# Interface edits in a nanobody directed at NrdI

NrdI is a bacterial flavoprotein associated with class Ib ribonucleotide reductase. The site addressed by this nanobody consists mostly of loops, bordered by helix and strand residues.

Target sequence: MVQIIFDSKTGNVQRFVNKTGFQQIRKVDEMDHVDTPFVLVTYTTNFGQVPASTQSFLEKYAHLLLGVAASGNKVWGDNFAKSADTISRQYQVPILHKFELSGTSKDVELFTQEVERVVTKSSAKMDPVK

Starting nanobody: EVQLVESGGGLVQTGGSLRLSCTASGSISNFLGMGWYRQVPGTQYELVAGIIRSGSTNYEDSVKGRFTISRDNAKNTLYLQMNSLKPEDTGMYYCAGALSDEGDKSWGQGTQVTVSS

Backbone model:
């Protein structure tokens, strides 16, 4: 079982995560406590920056972070969904997917595949001797 | 709400050129970024070229060196110069403008580009 935690300002990320069909989807500002591993889906602001609410959340819980996905806008070129790159570099987790605004059905498919891959890899690390 | 209207599409032979125009009902200088997207039948929209307020541009790999995006704030128009056209460039081309990094884009209605072999 994997938990999806998301941050959303304009509703785009909310719409994306609601399309995925994952059973545990929770917003960063609705959480009092996190004690299980999670995947983060956030947005990008100010030409590639990580939202302050996402930064605050990760300062507390990044030790449980399995991977990150981010929304952006492709017109920004190199700054497209760059918040994922910043988080990935800072916390040494894989980027699972980058998508534009609320994403397409293909984005949901690819994101879901990457979540399943990272959850499988996390379980293998917890097994005795792999 | 700003309206975007594309023009300049049409039928052209392989190797030919077209120049697309996108005119806004309001000022295009208010958009932080603008771009041209295309949809080939049976596919999802893809960014062809983007330009941001600073003038920096970006292009899809398949069009680099052939297409040029530009904007003229005085004429309130975004352009796409398309040279050395190929049949795979056929599609509906849409102008889009973004007022913020995280917000939805304004879209035009599209202009058809058809490249015959």
């Amino acid at each position: 079982m994997v938990q999806i935690i998301f941050d959303s300002k304009t509703g785009n990320v909310q719409r994306f995560v609601n399309k995925t069909g994952f059973q545990q989807i929770r917003k960063v500002d609705e959480m009092d406590h996190v004690d299980t591993p999670f995947v983060l889906v956030t947005y990008t602001t100010n030409f590639g920056q990580v939202p302050a609410s996402t930064q605050s959340f990760l300062e507390k819980y990044a030790h449980l972070l399995l991977g990150v996905a981010a929304s952006g806008n492709k017109v920004w070129g190199d700054n497209f969904a760059k918040s994922a790159d910043t988080i990935s570099r800072q916390y040494q987790v894989p980027i699972l997917h980058k998508f534009e605004l609320s994403g397409t059905s293909k984005d949901v498919e690819l994101f879901t595949q990457e979540v399943e891959r990272v959850v499988t890899k996390s379980s293998a690390k917890m097994d005795p001797v792999k | 709400e700003v309206q975007l209207v594309e023009s300049g599409g049409g039928l052209v032979q392989t190797g030919g050129s077209l120049r697309l125009s996108c005119t806004a009902s309001g000022s295009i200088s208010n958009f932080l970024g603008m771009g041209w997207y295309r949809q080939v039948p049976g596919t999802q929209y893809e960014l062809v070229a983007g330009i941001i307020r600073s003038g920096s541009t970006n292009y899809e790999d398949s069009v680099k060196g052939r297409f040029t995006i530009s904007r003229d704030n005085a004429k309130n128009t975004l352009y796409l110069q398309m040279n050395s056209l190929k049949p795979e460039d056929t599609g509906m081309y849409y102008c889009a403008g973004a007022l913020s990094d995280e917000g939805d884009k304004s879209w035009g209605q599209g202009t058809q580009v058809t490249v015959s072999s």

All structures and outcomes here are computed, and none is measured. Numbering is sequential along each chain and follows no antibody scheme.

## Step 1. Ser100Tyr + Glu102Gln

In CDR3 of the starting design, Ser100 grazes target Asn73 and Trp76. Glu102 forms a salt bridge with target Lys9, rests against Tyr43, and hydrogen-bonds through its backbone to Thr10 and Asn12. Per the model, the pair probably lowers affinity.

Tyr100 finds no stable partner, Gln102 only brushes target Thr44 and Thr45, and the intervening Asp101 loses hydrogen bonds. Removing the charge opposite target Lys9 may unsettle the loop, although the bulky tyrosine could also contribute.

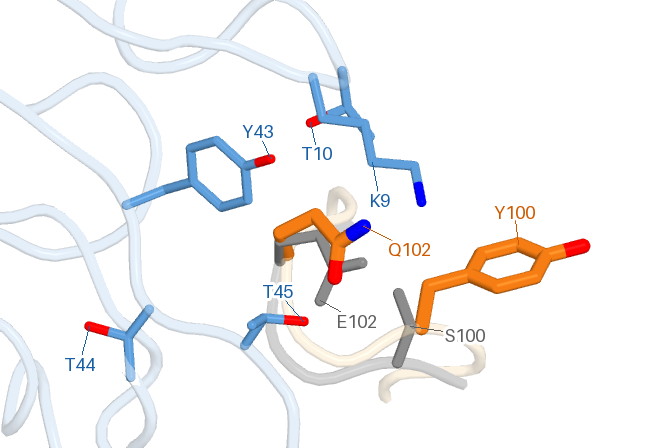
Ser100Tyr + Glu102Gln, with old side chains gray, new ones orange, and target residues including Lys9, Tyr43 and Thr45 blue. The close-ups each come from a single predicted structure, whose polar contacts are dashed; the text follows the consensus of the predictions, so the two can differ.

## Step 2. Gly35Thr + Asn58Asp

Gly35 in CDR1 lightly touches target Val75. Asn58 in CDR2 hydrogen-bonds to that valine's backbone and lies against target Gly77. Relative to the current lead, predicted affinity is sharply lowered.

No reliable binding geometry emerges. Threonine may crowd the valine, and aspartate lacks the amide hydrogen-bond donor, but this step cannot separate the effects.

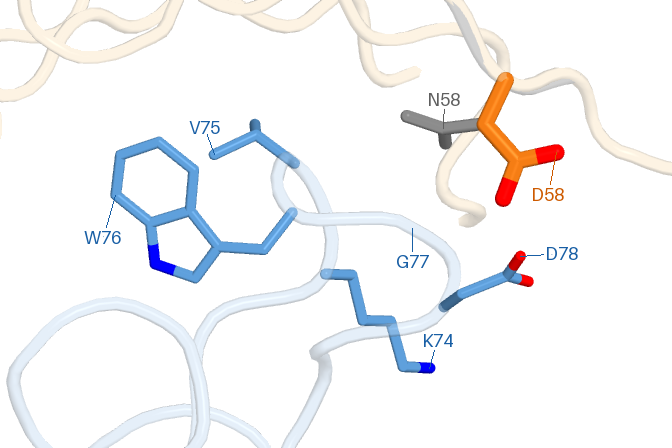
Asn58Asp, overlaid on the earlier pose, beside target Lys74 through Asp78.

## Step 3. Ser100Val + Lys105Met

Ser100 sits at the edge of target Asn73 and Trp76, while Lys105, also in CDR3, pairs with target Glu100. The variant is predicted to perform far worse than the current lead.

Its placement on NrdI is uncertain. Methionine cannot form the salt bridge, which is a plausible cause, though a branched valine could also distort the loop.

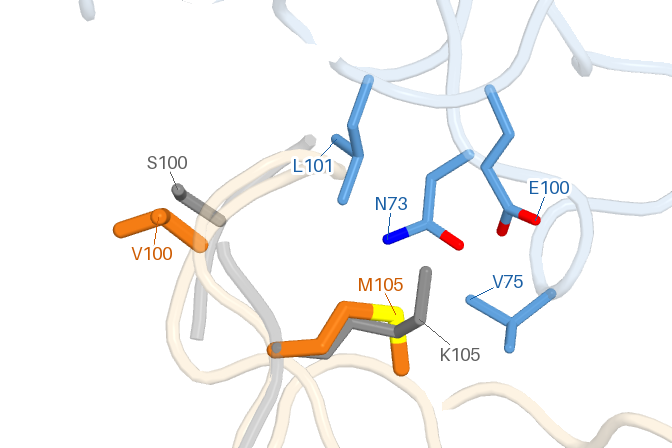
Ser100Val + Lys105Met, overlaid on the earlier pose, near target Asn73, Val75, Glu100 and Leu101.

## Step 4. Asp104Glu

Asp104 in CDR3 makes glancing contact with target Asn12, Arg15 and Leu101. Carrying Asp104Glu, the binder forms a modelled interaction much weaker than that of the current lead.

Glu104 retains only the light touch on target Leu101. Elsewhere, framework Tyr37 loses its packing against target Val75, and binder Asp101 its hydrogen bond to target Trp76. Since charge is conserved, the extra methylene may shift how the binder sits.

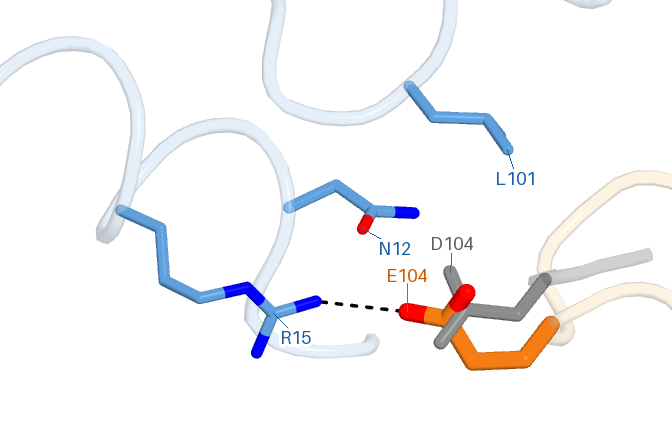
Asp104Glu with target Asn12, Arg15 and Leu101.

## Step 5. Ala98Pro + Asp101Gly

In CDR3, Ala98 skims target Asn73 and Trp76. Asp101 nestles among target Thr44, Thr45 and Trp76, hydrogen-bonding to that tryptophan and to the backbone of Phe47 and Gly48. Per the model, these edits probably lower affinity greatly.

The complex has no well-defined arrangement. Glycine removes a carboxylate suited to backbone NH groups, and proline restricts the base of the loop; either could be responsible.

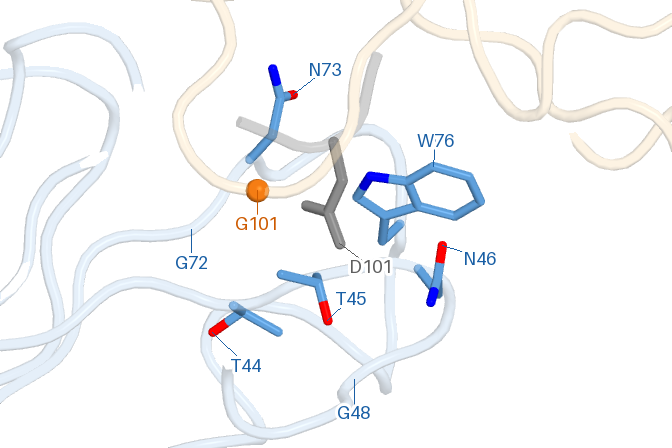
Asp101Gly with target residues including Thr44, Thr45, Gly48 and Trp76.

## Step 6. Leu32Gly

Leu32 in CDR1 leans on the aromatic target residues Phe47 and Trp76. With glycine here, predicted affinity is raised relative to the current lead, and the edit is carried forward.

Gly32 hardly reaches either ring. Binder Asp101 gains packing against target Phe47 while losing its hydrogen bond to Trp76, and binder Glu102 gains packing against target Thr10 and Thr45. Removing the leucine may let CDR3 settle more closely, which suggests that even a hydrophobic contact can cost more than it provides.

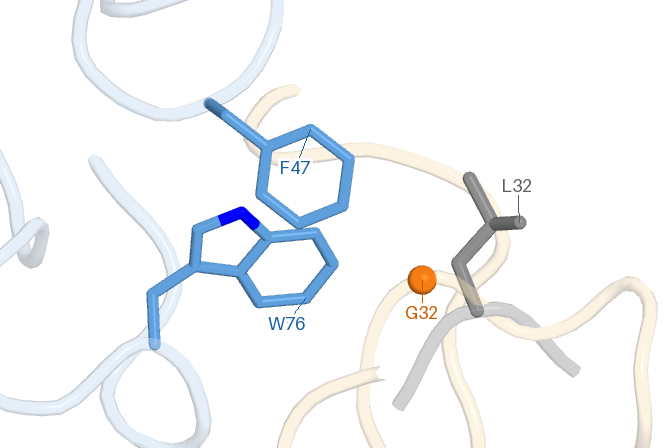
Leu32Gly beside target Phe47 and Trp76.

## Step 7. Ser100Arg + Asp101His

Ser100 remains in marginal contact with target Asn73 and Trp76, and Asp101 now hydrogen-bonds to the target backbone from Asn46 to Gly48. This variant is computed to perform far worse than the current lead.

Arg100 brushes target Thr45 and Asn46, whereas His101 lies against target Lys9, which loses its salt bridge to binder Glu102. Binder Asp104 gains a hydrogen bond to target Thr10. The loop appears displaced, perhaps because histidine cannot replace the carboxylate or because arginine adds bulk and positive charge.

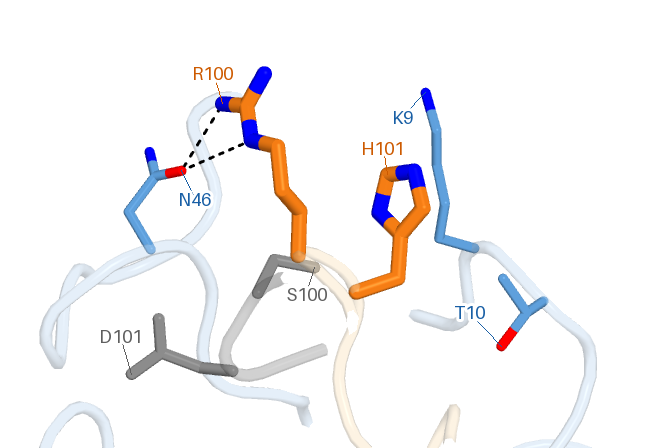
Ser100Arg + Asp101His near target Lys9, Thr10 and Asn46, with the old binder overlaid on the new pose.

## Step 8. Ser100Gly + Asp101Glu

These edits replace the lightly engaged Ser100 and lengthen the acid that holds the target backbone at Asn46 to Gly48. The modelled interaction is weaker than that of the current lead.

Gly100 grazes target Asn46 and Trp76. Glu101 makes a backbone-to-backbone bond with target Asn46, but its side chain turns to the backbone of Asn73 and Ala81. Binder Glu102 bonds to the backbone of target Thr44 and Asn46 and loses packing against Lys9 and Thr10. Glycine's flexibility may permit this rearrangement, so the result need not count against glutamate itself.

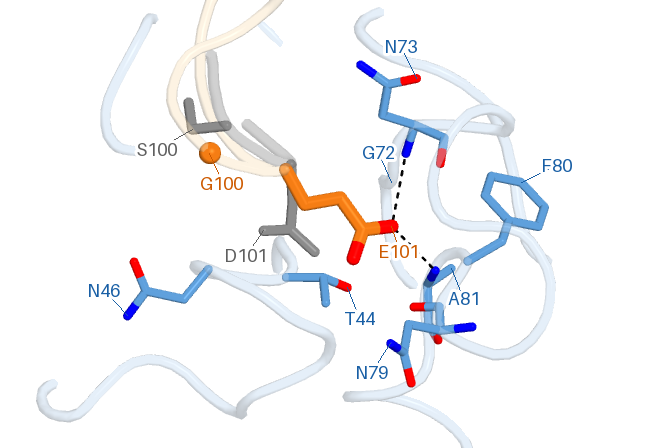
Ser100Gly + Asp101Glu with target residues including Thr44, Asn46, Asn73 and Ala81.

## Step 9. Gly33Tyr + Glu102Tyr

Gly33 in CDR1 just reaches target Val75 and Trp76, and Glu102 engages target Lys9, Thr10, Asn12, Tyr43 and Thr45. Per the model, the pair probably causes a large drop in affinity.

The binder cannot be placed with confidence. Likely contributors are the loss of the charge facing target Lys9 and a ring inserted where glycine leaves little room.

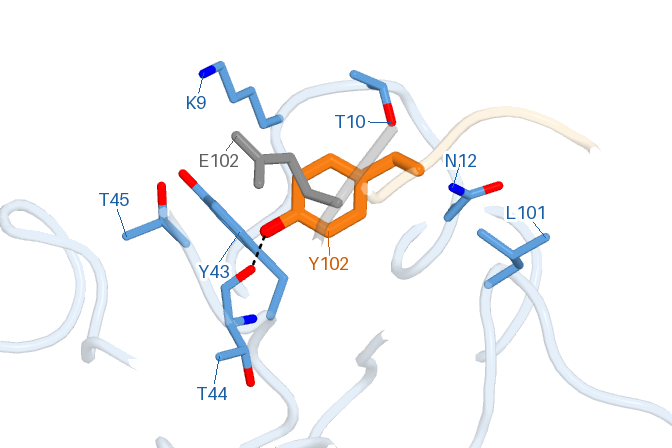
Glu102Tyr with target residues including Lys9, Thr10, Asn12 and Tyr43.

## Step 10. Asp101Ser

Asp101 fits against target Thr44, Thr45, Phe47 and Trp76 while bonding to the adjacent backbone. With serine in its place, expected affinity is lowered relative to the current lead.

Ser101 hydrogen-bonds along target Thr44 to Asn46 and still touches Trp76. Binder Asp104 gains a salt bridge with target Arg15, but binder Glu102 loses contacts with target Thr10 and Thr45. A short, neutral hydroxyl seems only a partial substitute for a carboxylate reaching target Phe47 and Gly48.

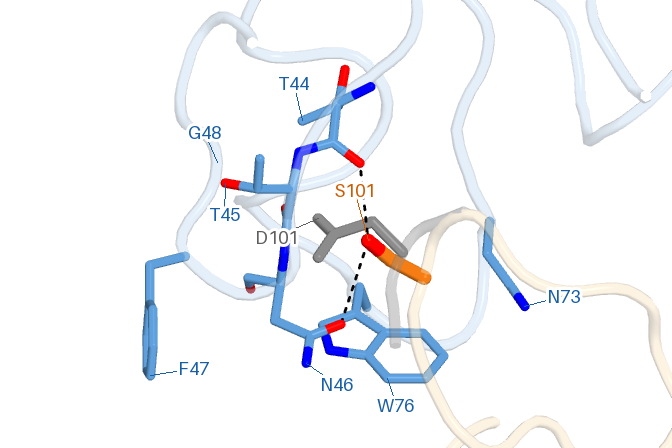
Asp101Ser with target Thr44 through Gly48, Asn73 and Trp76.

## Step 11. Asn58Asp

Asn58, which bonds to the backbone of target Val75 and abuts Gly77, is now edited alone. The variant is predicted to perform worse than the current lead.

Asp58 still touches target Gly77 but loses the hydrogen bond and lies near target Asp78. A missing donor and repulsion between like charges probably account for the decline.

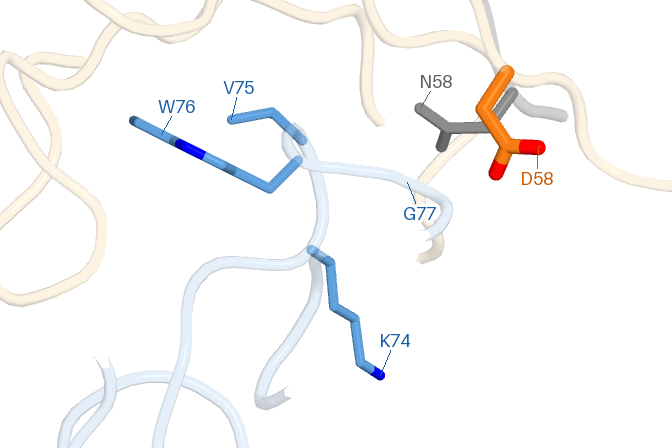
Asn58Asp beside target Lys74 through Gly77.

## Step 12. Gly50Tyr + Glu102Lys

Gly50 in CDR2 has faint contact with target Val75, and Glu102 pairs with target Lys9. Carrying both edits, the binder forms a computed interaction far weaker than that of the current lead.

No dependable complex is obtained. Lys102 would be expected to repel target Lys9, and tyrosine may obstruct the valine; their shares are unresolved.

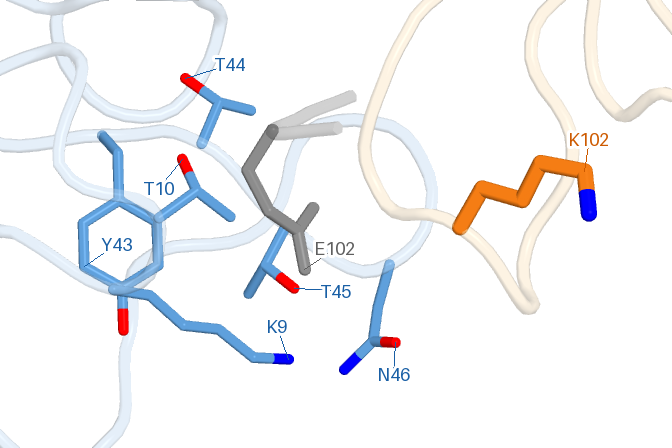
Glu102Lys, overlaid on the earlier pose, near target Lys9, Thr10 and Tyr43 through Asn46.

## Step 13. Gly33Arg

Gly33 borders target Val75 and Trp76 with minimal contact. Per the model, Gly33Arg probably lowers affinity substantially.

The binding geometry is unresolved, so no new contacts can be assigned. As a lone edit, it suggests that this position has little space for a large side chain, consistent with step 9.

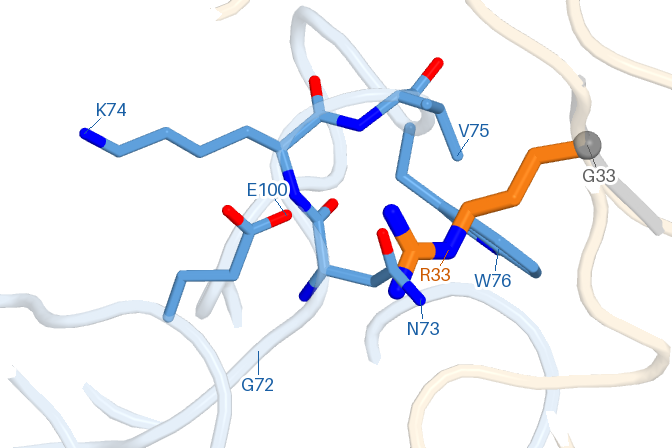
Gly33Arg, overlaid on the earlier pose, near target Gly72 through Trp76 and Glu100.

## Step 14. Asp101Glu + Lys105Arg

Asp101 holds the target backbone from Asn46 to Gly48, and Lys105 forms a salt bridge with target Glu100. Relative to the current lead, predicted affinity is raised, and both edits are carried forward.

With Ser100 present, unlike in step 8, Glu101 preserves the aspartate's contacts. Arg105 keeps the salt bridge and adds packing against target Glu100 and Leu101. Binder Asp104 pairs with target Arg15 and binder Ile52 meets target Val75, although binder Glu102 loses some packing. The larger side chains may fit better while conserving charge, but neither edit can be credited alone.

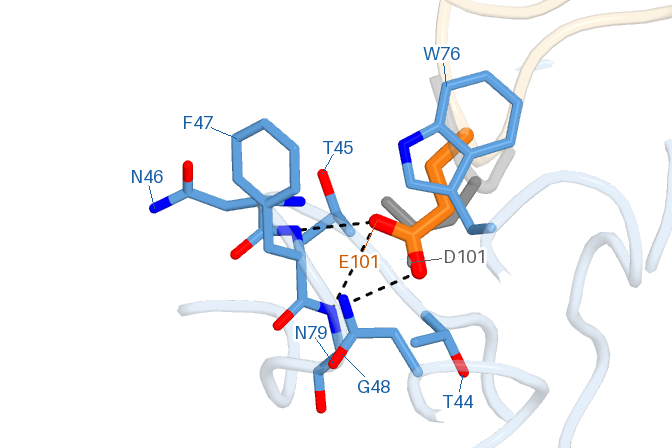
Asp101Glu with target Thr44 through Gly48, Trp76 and Asn79.

## Step 15. Ile52Trp + Asn58Asp

In CDR2, Ile52 sits against target Phe47, Val75 and Trp76, while Asn58 bonds to the valine's backbone. The variant is predicted to perform far worse than the current lead.

It adopts no convincing orientation on NrdI. Asn58Asp alone carries a smaller penalty in step 11, so tryptophan may overfill the hydrophobic patch, although the two steps start from different leads.

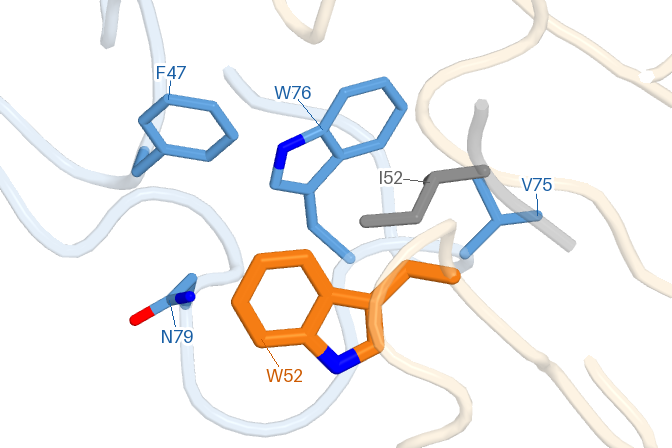
Ile52Trp with target Phe47, Val75, Trp76 and Asn79.

## The resulting design and its interface

The best design overall carries Leu32Gly + Asp101Glu + Lys105Arg. It is predicted to bind far better than the starting nanobody, and its interface is modelled with confidence.

Final nanobody: EVQLVESGGGLVQTGGSLRLSCTASGSISNFGGMGWYRQVPGTQYELVAGIIRSGSTNYEDSVKGRFTISRDNAKNTLYLQMNSLKPEDTGMYYCAGALSEEGDRSWGQGTQVTVSS

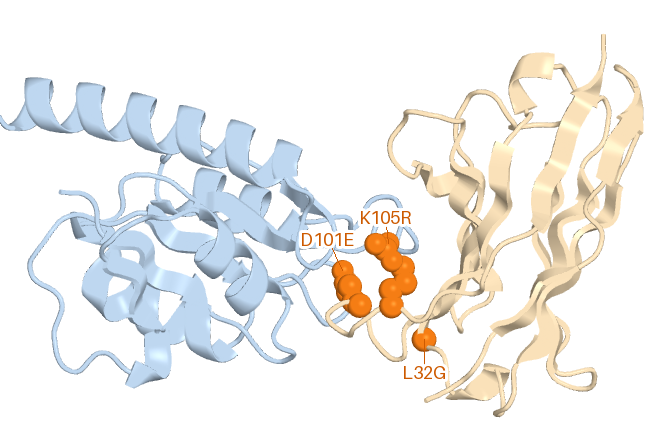
The whole final complex, with NrdI pale blue, the nanobody pale orange, and side chains that differ from the start as orange spheres.

The predictions favor a CDR3 with precisely placed charges. Binder Glu101 accepts hydrogen bonds from the target backbone at Asn46 to Gly48, while binder Glu102, Asp104 and Arg105 pair with target Lys9, Arg15 and Glu100, respectively. Length matters along with charge: position 104 prefers aspartate, and glutamate at 101 is favored in the company of Ser100 and Arg105.

Around target Lys74 to Gly77, the favored design keeps hydrophobic packing from binder Tyr37, Leu47, Ile52 and Ala98, a neutral hydrogen-bond donor at 58, and glycine at 32 and 33. The predictions argue against an acid at 58, a large side chain at 33, and loss of the carboxylate at 101. On the less certain evidence of paired edits, they also discourage added bulk at 35, 50 or 52, replacement of Ser100, and loss of the matched charges at 102 and 105.